# Nanobody mutations against a bacterial DUF2019 domain-containing protein

Target, a bacterial DUF2019 domain-containing protein: MTIDEIKIAYRMHATAHGKATMTGDYKAANRSHDELVALVPVMRSFGEAGTAALRELTEDADEAVVCWSATHLLASDEGKALGALEPLARKPGPIGFNAKMVIQQWKKGELPLP

Starting nanobody (VHH): EVQLQESGGGLVQAGGSLRLSCAASGSISSRYAMGWYRQAPGKQREVVAVISSSGTTDYVDSVKGRFTISRDNAKNTVYLQMNSLKPEDTAVYYCNVWRQPLYDYLEWGKGTLVTVSS

Predicted complex (target, then binder):
């Protein structure tokens, strides 16, 4: 897969996960979660190009895309990742709640990342 | 492995109160978050309230100030205290658990029906 193809797939699965989370469709959410987690090692194999792709994804219009990509960016660029997560964490709803949880677990050194 | 059982639903007049409970059986880690979703007839299931393993809560705007989520970690049980109920709160209420933060959802319970008459 090219980096552009990976970004498209990532955005698609993060959007699907966000929608499924809002509606409680746990089977769709779990499928999208698995697809997102599987992309992380592939993105990481591109080195800085993979990191740059995550940074770009943190600026997406879809808040689920931002939350997922900022979560995966934390280990490579904490400042950019937290800058994207903190505004989300102040918002109500499941995506804001997930952003709060990501920040809390990251600060405790307990966030499980792929 | 984890099974969820909701209870506490019923018929109540507008302005009334109900308390929902959801017990999780099986092995769950202290990192599990818990939540309540609801599905009104003909509508999509929506989040109502969530609570982290450490007790951090969040609510959908339409229930803030009326509903309170809480948990008893020793019993692996989550509660939803529903006050000032409105006909719009009529739905089947489901609990779920998931490993924090954006990990995975476990299977849902069967739901408990809440009907609020005007």
């Amino acid at each position: 897969m090219t980096i552009d193809e990976i970004k498209i797939a990532y955005r698609m699965h993060a959007t699907a996960h966000g929608k499924a989370t809002m509606t409680g469709d746990y089977k769709a959410a779990n499928r999208s979660h698995d697809e997102l987690v599987a992309l992380v090692p592939v993105m990481r194999s591109f080195g800085e190009a993979g990191t740059a792709a995550l940074r770009e994804l943190t600026e997406d219009a879809d808040e689920a895309v931002v939350c997922w990509s900022a979560t995966h960016l934390l280990a490579s660029d904490e400042g950019k990742a937290l800058g994207a997560l903190e505004p989300l964490a102040r918002k109500p709803g499941p995506i804001g709640f997930n952003a709060k949880m990501v920040i809390q677990q990251w600060k405790k050194g307990e966030l499980p990342l792929p | 492995e984890v099974q969820l059982q909701e209870s506490g639903g019923g018929l109540v007049q507008a302005g009334g109160s109900l308390r929902l409970s959801c017990a999780a059986s099986g092995s769950i880690s202290s990192r599990y978050a818990m939540g309540w979703y609801r599905q009104a007839p003909g509508k999509q299931r929506e989040v109502v309230a969530v609570i982290s393993s450490s007790g951090t809560t969040d609510y959908v705007d339409s229930v803030k100030g009326r509903f309170t989520i809480s948990r008893d970690n020793a019993k692996n049980t989550v509660y939803l205290q529903m006050n000032s109920l409105k006909p719009e709160d009529t739905a089947v209420y489901y609990c779920n658990v998931w490993r924090q933060p954006l990990y995975d959802y476990l299977e849902w319970g069967k739901g408990t029906l809440v009907t609020v008459s005007s």

The site was mostly helical. The binder's CDR3 lay across the target's Tyr26, His33, Trp68 and Met101, its CDR2 covered the target's Phe97, and its framework met the target's Thr21 and Gly24. Numbering is sequential along each chain, not by an antibody scheme.

All structures and effects here came from a prediction model, and real binding may differ. Each round mutated the working design, the best binder up to that point.

## 1. Q100M

The binder's Gln100, in CDR3, rested against the target's Met101. Predicted binding after Q100M was about unchanged, and glutamine stayed. Methionine made the same contact, so a greasier side chain apparently added little.

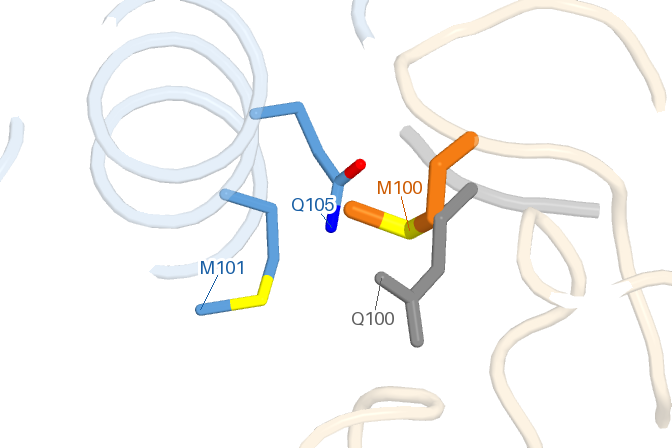
Q100M near the target's Met101 and Gln105, with the old side chain gray, the new one orange and target residues blue. Throughout, dashed lines are the polar contacts of just the one model drawn; the discussion ignores those that don't recur across predictions.

## 2. D58H

The binder's Asp58, in CDR2, hydrogen-bonded to the target's Gly93 backbone, touched Phe97 and formed a salt bridge with Lys100. With D58H, predicted affinity decreased, and the mutation was dropped. The model could not place this variant reliably, so a poor fit for the larger ring is only a guess.

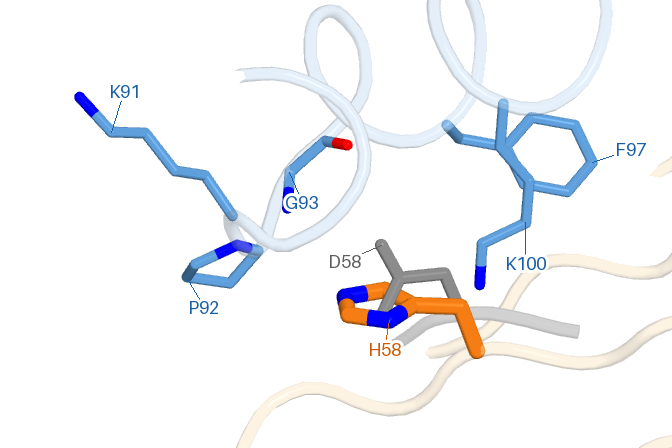
D58H with the target's Gly93, Phe97 and Lys100.

## 3. Y103F

The binder's Tyr103, in CDR3, lay against the target's His33. Modelled binding held steady with Y103F, which was not kept. Phenylalanine sat instead by the target's His17, Pro94 and Asn98, with a backbone hydrogen bond to His17. The two placements seemed comparable.

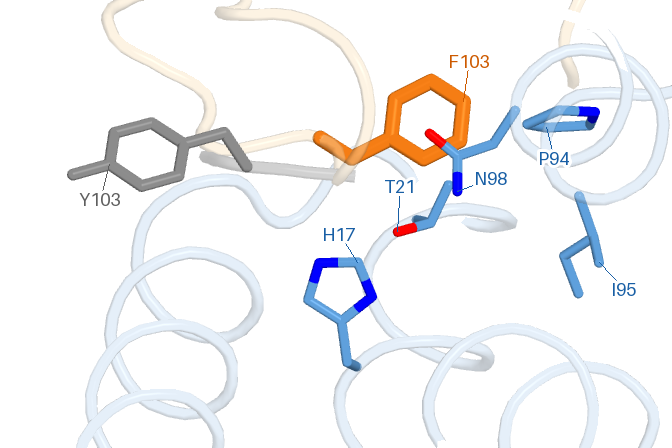
Y103F by the target's His17, Pro94 and Asn98, with the old binder overlaid on the new pose.

## 4. D104Y

The binder's Asp104, in CDR3, only grazed the target's Asn30 and His33. With D104Y in place, the binder was predicted to bind far better, and it became the working design. Tyrosine packed against both residues, probably covering surface that the short, charged aspartate could not. The binder's Leu102 also gained backbone hydrogen bonds to the target's His17 and Asn98, and its Tyr103 bonded to the target's Pro94 backbone.

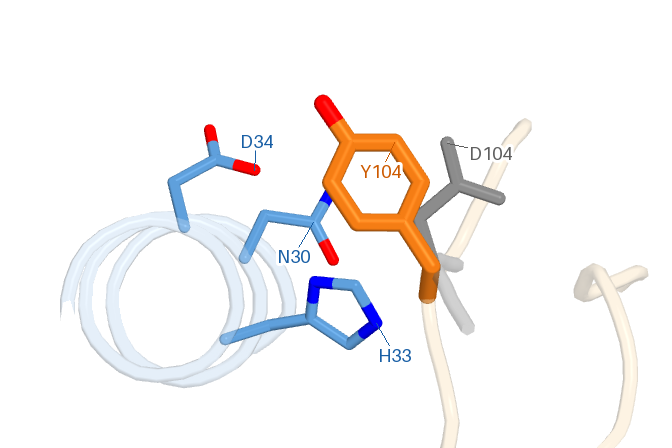
D104Y with the target's Asn30, His33 and Asp34.

## 5. I51D and Y103W

The binder's Ile51, in CDR2, brushed the target's Phe97, while its Tyr103 now contacted the target's His17, Thr21, Pro94 and Asn98. The binder carrying I51D and Y103W showed a predicted loss of affinity, and both were dropped. Tryptophan reached the target's Phe97 but lacked the hydrogen bond to Pro94, and aspartate made no lasting contact. Position 51 usually faces a nanobody's core, where charge is costly, but either mutation could have been responsible.

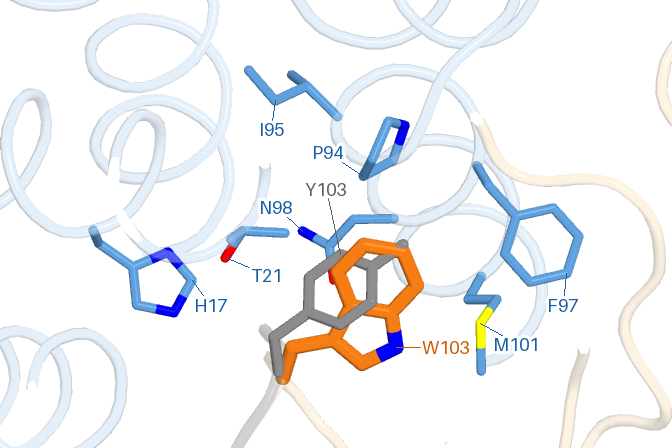
Y103W among the target's His17, Thr21, Pro94, Phe97 and Asn98.

## 6. Q100N

The binder's Gln100 now only skimmed the target's Met101 and Gln105. The Q100N variant was expected to bind less tightly than the working design and was set aside. Asparagine did pack against the target's Met101, so the contacts did not explain the loss.

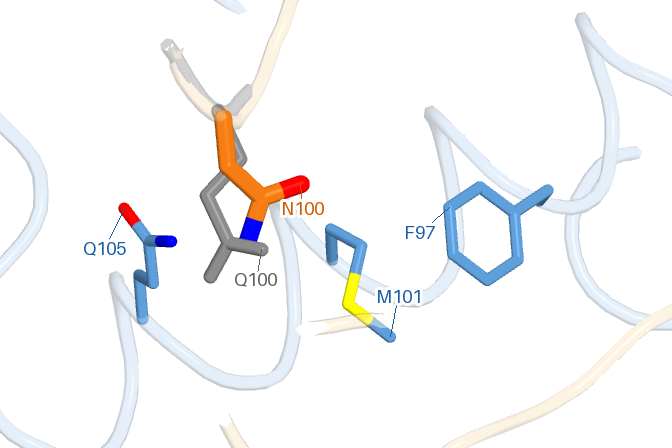
Q100N near the target's Phe97, Met101 and Gln105.

## 7. S52V

The binder's Ser52, in CDR2, touched the target's Met101. Predicted binding after S52V was reduced, so serine stayed. Valine held no consistent contact, and the binder's Trp98 lost the target's Phe97. The branched side chain may have disturbed how this face settled.

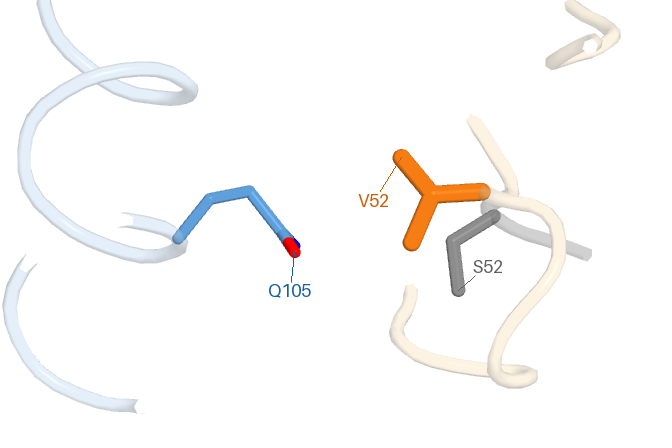
S52V and the target's Gln105, with the old binder overlaid on the new pose.

## 8. L102F

The binder's Leu102, in CDR3, packed against the target's Trp68 and made backbone hydrogen bonds to His17 and Asn98. With L102F, predicted affinity increased, and the mutation joined the working design. The ring contacted the target's His17, Cys67, Trp68, Thr71, Asn98 and Val102. It probably suited this partly hydrophobic pocket better than leucine, although the backbone bonds were no longer seen.

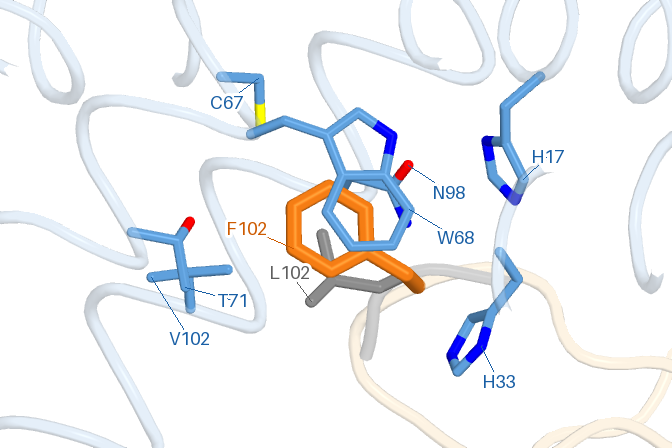
L102F among the target's His17, Cys67, Trp68, Thr71, Asn98 and Val102.

## 9. P101I

The binder's Pro101, in CDR3, lay against the target's Met101, Val102, Gln105 and Leu111. Modelled binding held level with P101I, and proline stayed. Isoleucine covered the same residues, suggesting that either nonpolar side chain served this patch.

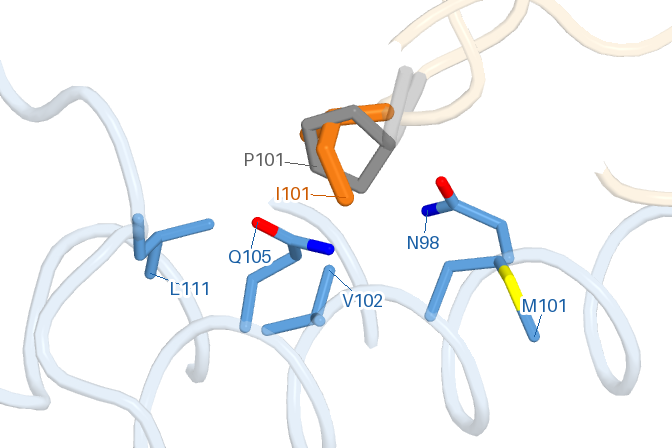
P101I with the target's Met101, Val102, Gln105 and Leu111.

## 10. F102L and Y104Q

The binder's Phe102 occupied the pocket at the target's Trp68, and its Tyr104 covered the target's Asn30 and His33. With F102L and Y104Q in place, the binder was predicted to bind far worse, and both rings were retained. Leucine lost the target's His17, Cys67 and Val102, and glutamine kept only His33. Rounds 4 and 8 suggest that both mutations contributed.

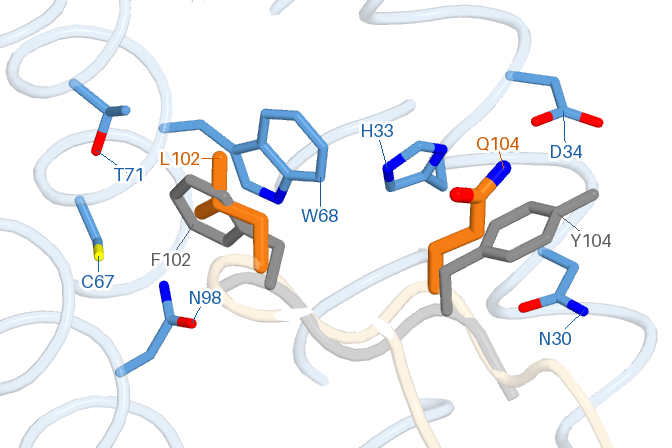
F102L and Y104Q with the target's Asn30, His33, Trp68 and Asn98.

## 11. W98F

The binder's Trp98, in CDR3, packed against the target's Phe97. The binder carrying W98F showed a predicted gain in affinity and became the working design. Phenylalanine kept that contact. New hydrogen bonds joined the backbones of the binder's Val47 and the target's Met22, and linked the binder's Tyr104 to the target's Asp34. The smaller ring may have let the surfaces sit closer.

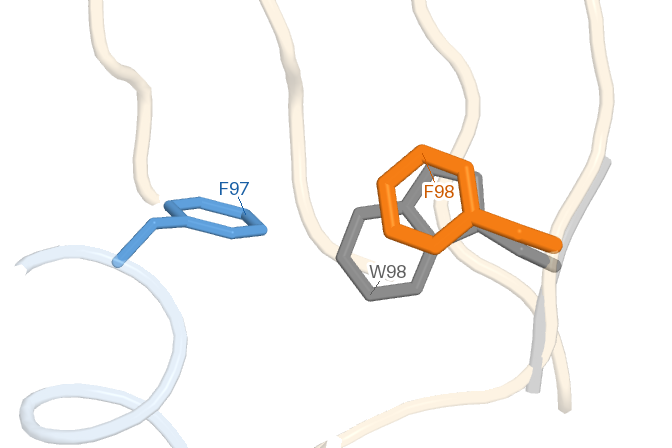
W98F beside the target's Phe97.

## 12. I28L

The binder's Ile28, in CDR1, had no stable contact with the target. The I28L variant was expected to bind about as tightly as the working design and was not adopted. Leucine also stayed off the interface, which probably explains the tie.

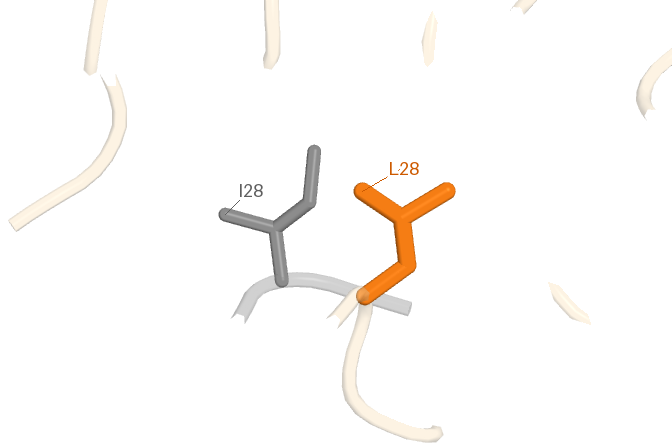
I28L, with no target residue near enough to draw.

## 13. Y59K and Y103D

The binder's Tyr59, in CDR2, grazed the target's Pro92, and its Tyr103 packed against the target's Thr21, Pro94, Phe97 and Asn98. Predicted binding after Y59K and Y103D was reduced, and neither was kept. Lysine made no lasting contact. Aspartate hydrogen-bonded to the target's Asn98 but left Pro94 and Phe97, and the binder's Ser52 and Phe98 also lost that phenylalanine. Charge beside this nonpolar patch may have been costly, though the mutations were not separated.

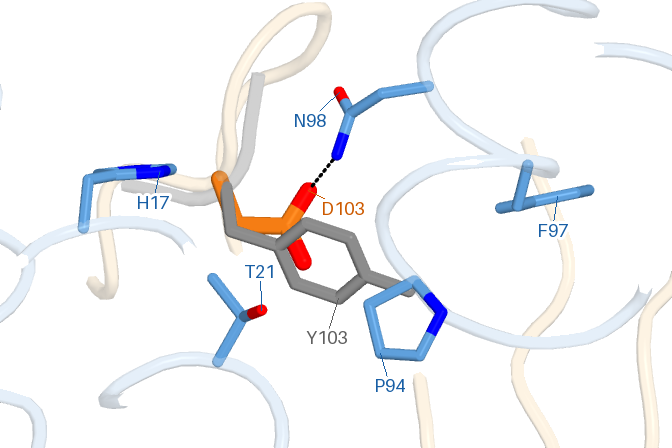
Y103D with the target's His17, Thr21, Pro94, Phe97 and Asn98.

## 14. D58S

The binder's Asp58 touched the target's Pro92, Gly93 and Phe97 and still paired with Lys100. With D58S, predicted affinity roughly matched the working design, which stayed as it was. Serine kept the hydrogen bond to the target's Gly93 backbone and the Phe97 contact. The salt bridge thus looked dispensable, and histidine's loss in round 2 more likely reflected shape than charge.

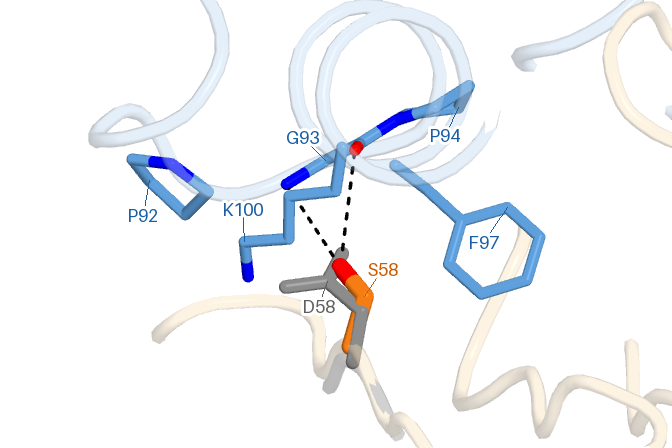
D58S with the target's Pro92, Gly93, Phe97 and Lys100.

## 15. F102M

The binder's Phe102 still sat in the pocket around the target's Trp68. Modelled binding held steady with F102M, and phenylalanine stayed. Methionine touched only the target's Trp68 and Asn98, so the contacts did not explain the tie, but an aromatic ring appeared not to be essential.

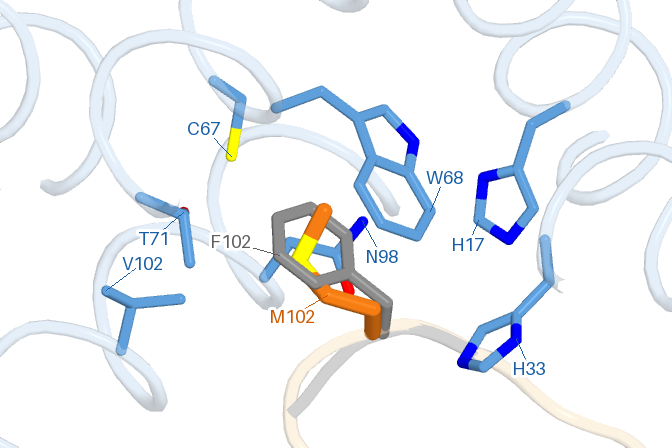
F102M among the target's His17, Trp68, Asn98 and Val102.

## 16. Y103P and Y105F

The binder's Tyr103 spanned the target's Thr21, Pro94, Phe97 and Asn98, while its Tyr105, also in CDR3, lay on the target's Gly24, Tyr26 and Ala29. With Y103P and Y105F in place, the binder was predicted to bind better, and both entered the working design. Proline packed only against the target's Thr21, and phenylalanine against Thr21, Tyr26 and Ala29. Their backbones kept hydrogen bonds to the target's His17 and Asn30, respectively. Proline may have stiffened the loop, or phenylalanine may have suited its nonpolar neighbors, but neither was tested alone.

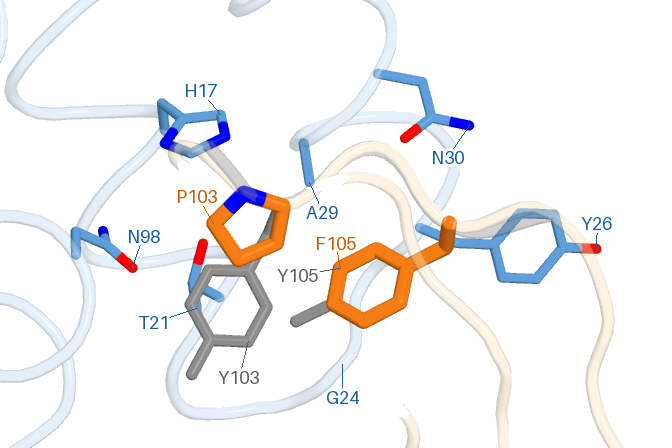
Y103P and Y105F with the target's His17, Thr21, Tyr26, Ala29 and Asn30.

## 17. T56I and D58S

The binder's Thr56, in CDR2, touched the target's Phe97 and Met101, and its Asp58 contacted the target's Gly93 and Phe97. The binder carrying T56I and D58S showed essentially no change in predicted affinity, and neither was adopted. Isoleucine additionally reached the target's Lys100, and serine preserved the Gly93 hydrogen bond. The extra packing brought no evident benefit.

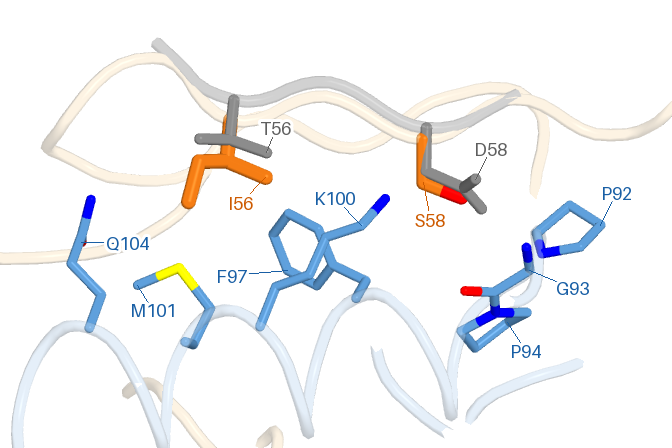
T56I and D58S with the target's Gly93, Phe97, Lys100 and Met101.

## The final design

The best design came from round 16 and carried W98F, L102F, Y103P, D104Y and Y105F, all in CDR3. It was predicted to bind far better than the starting nanobody, with a confidently modelled interface.

Final sequence: EVQLQESGGGLVQAGGSLRLSCAASGSISSRYAMGWYRQAPGKQREVVAVISSSGTTDYVDSVKGRFTISRDNAKNTVYLQMNSLKPEDTAVYYCNVFRQPFPYFLEWGKGTLVTVSS

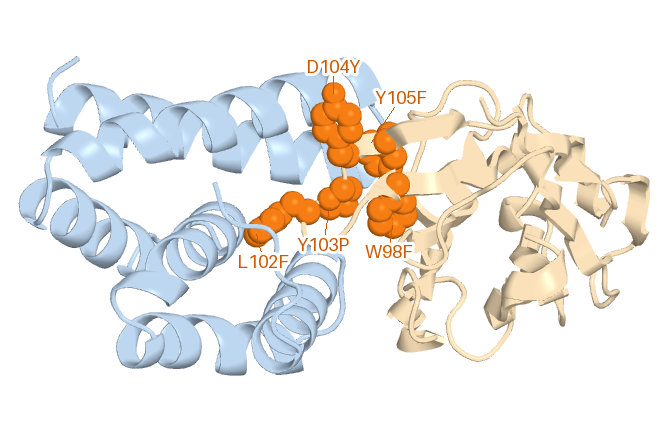
The final complex, with the target pale blue, the binder pale orange and the mutated side chains as orange spheres.

## What the target wants

The predictions favored a largely nonpolar, aromatic CDR3. The largest gain came from tyrosine at binder position 104, over the target's Asn30 and His33. Position 102 favored phenylalanine or methionine in the target's Trp68 pocket, and position 98 favored phenylalanine over tryptophan against the target's Phe97. Proline or isoleucine served at binder position 101. The binder's Pro103 and Phe105 were favored as a pair, with backbones bonded to the target's His17 and Asn30.

In CDR2, the predictions favored serine at 52 and a small polar side chain at 58 that could bond to the target's Gly93 backbone. The binder's framework residues Tyr37, Val47 and Trp108 held the target's stretch from Thr21 to Tyr26.

The predictions disfavored aspartate at binder position 104, leucine at 102, histidine at 58, valine at 52 and asparagine at 100. Glutamine at 104, tryptophan or aspartate at 103, and new charges at 51 or 59 appeared only in losing pairs, so the case against each is less certain.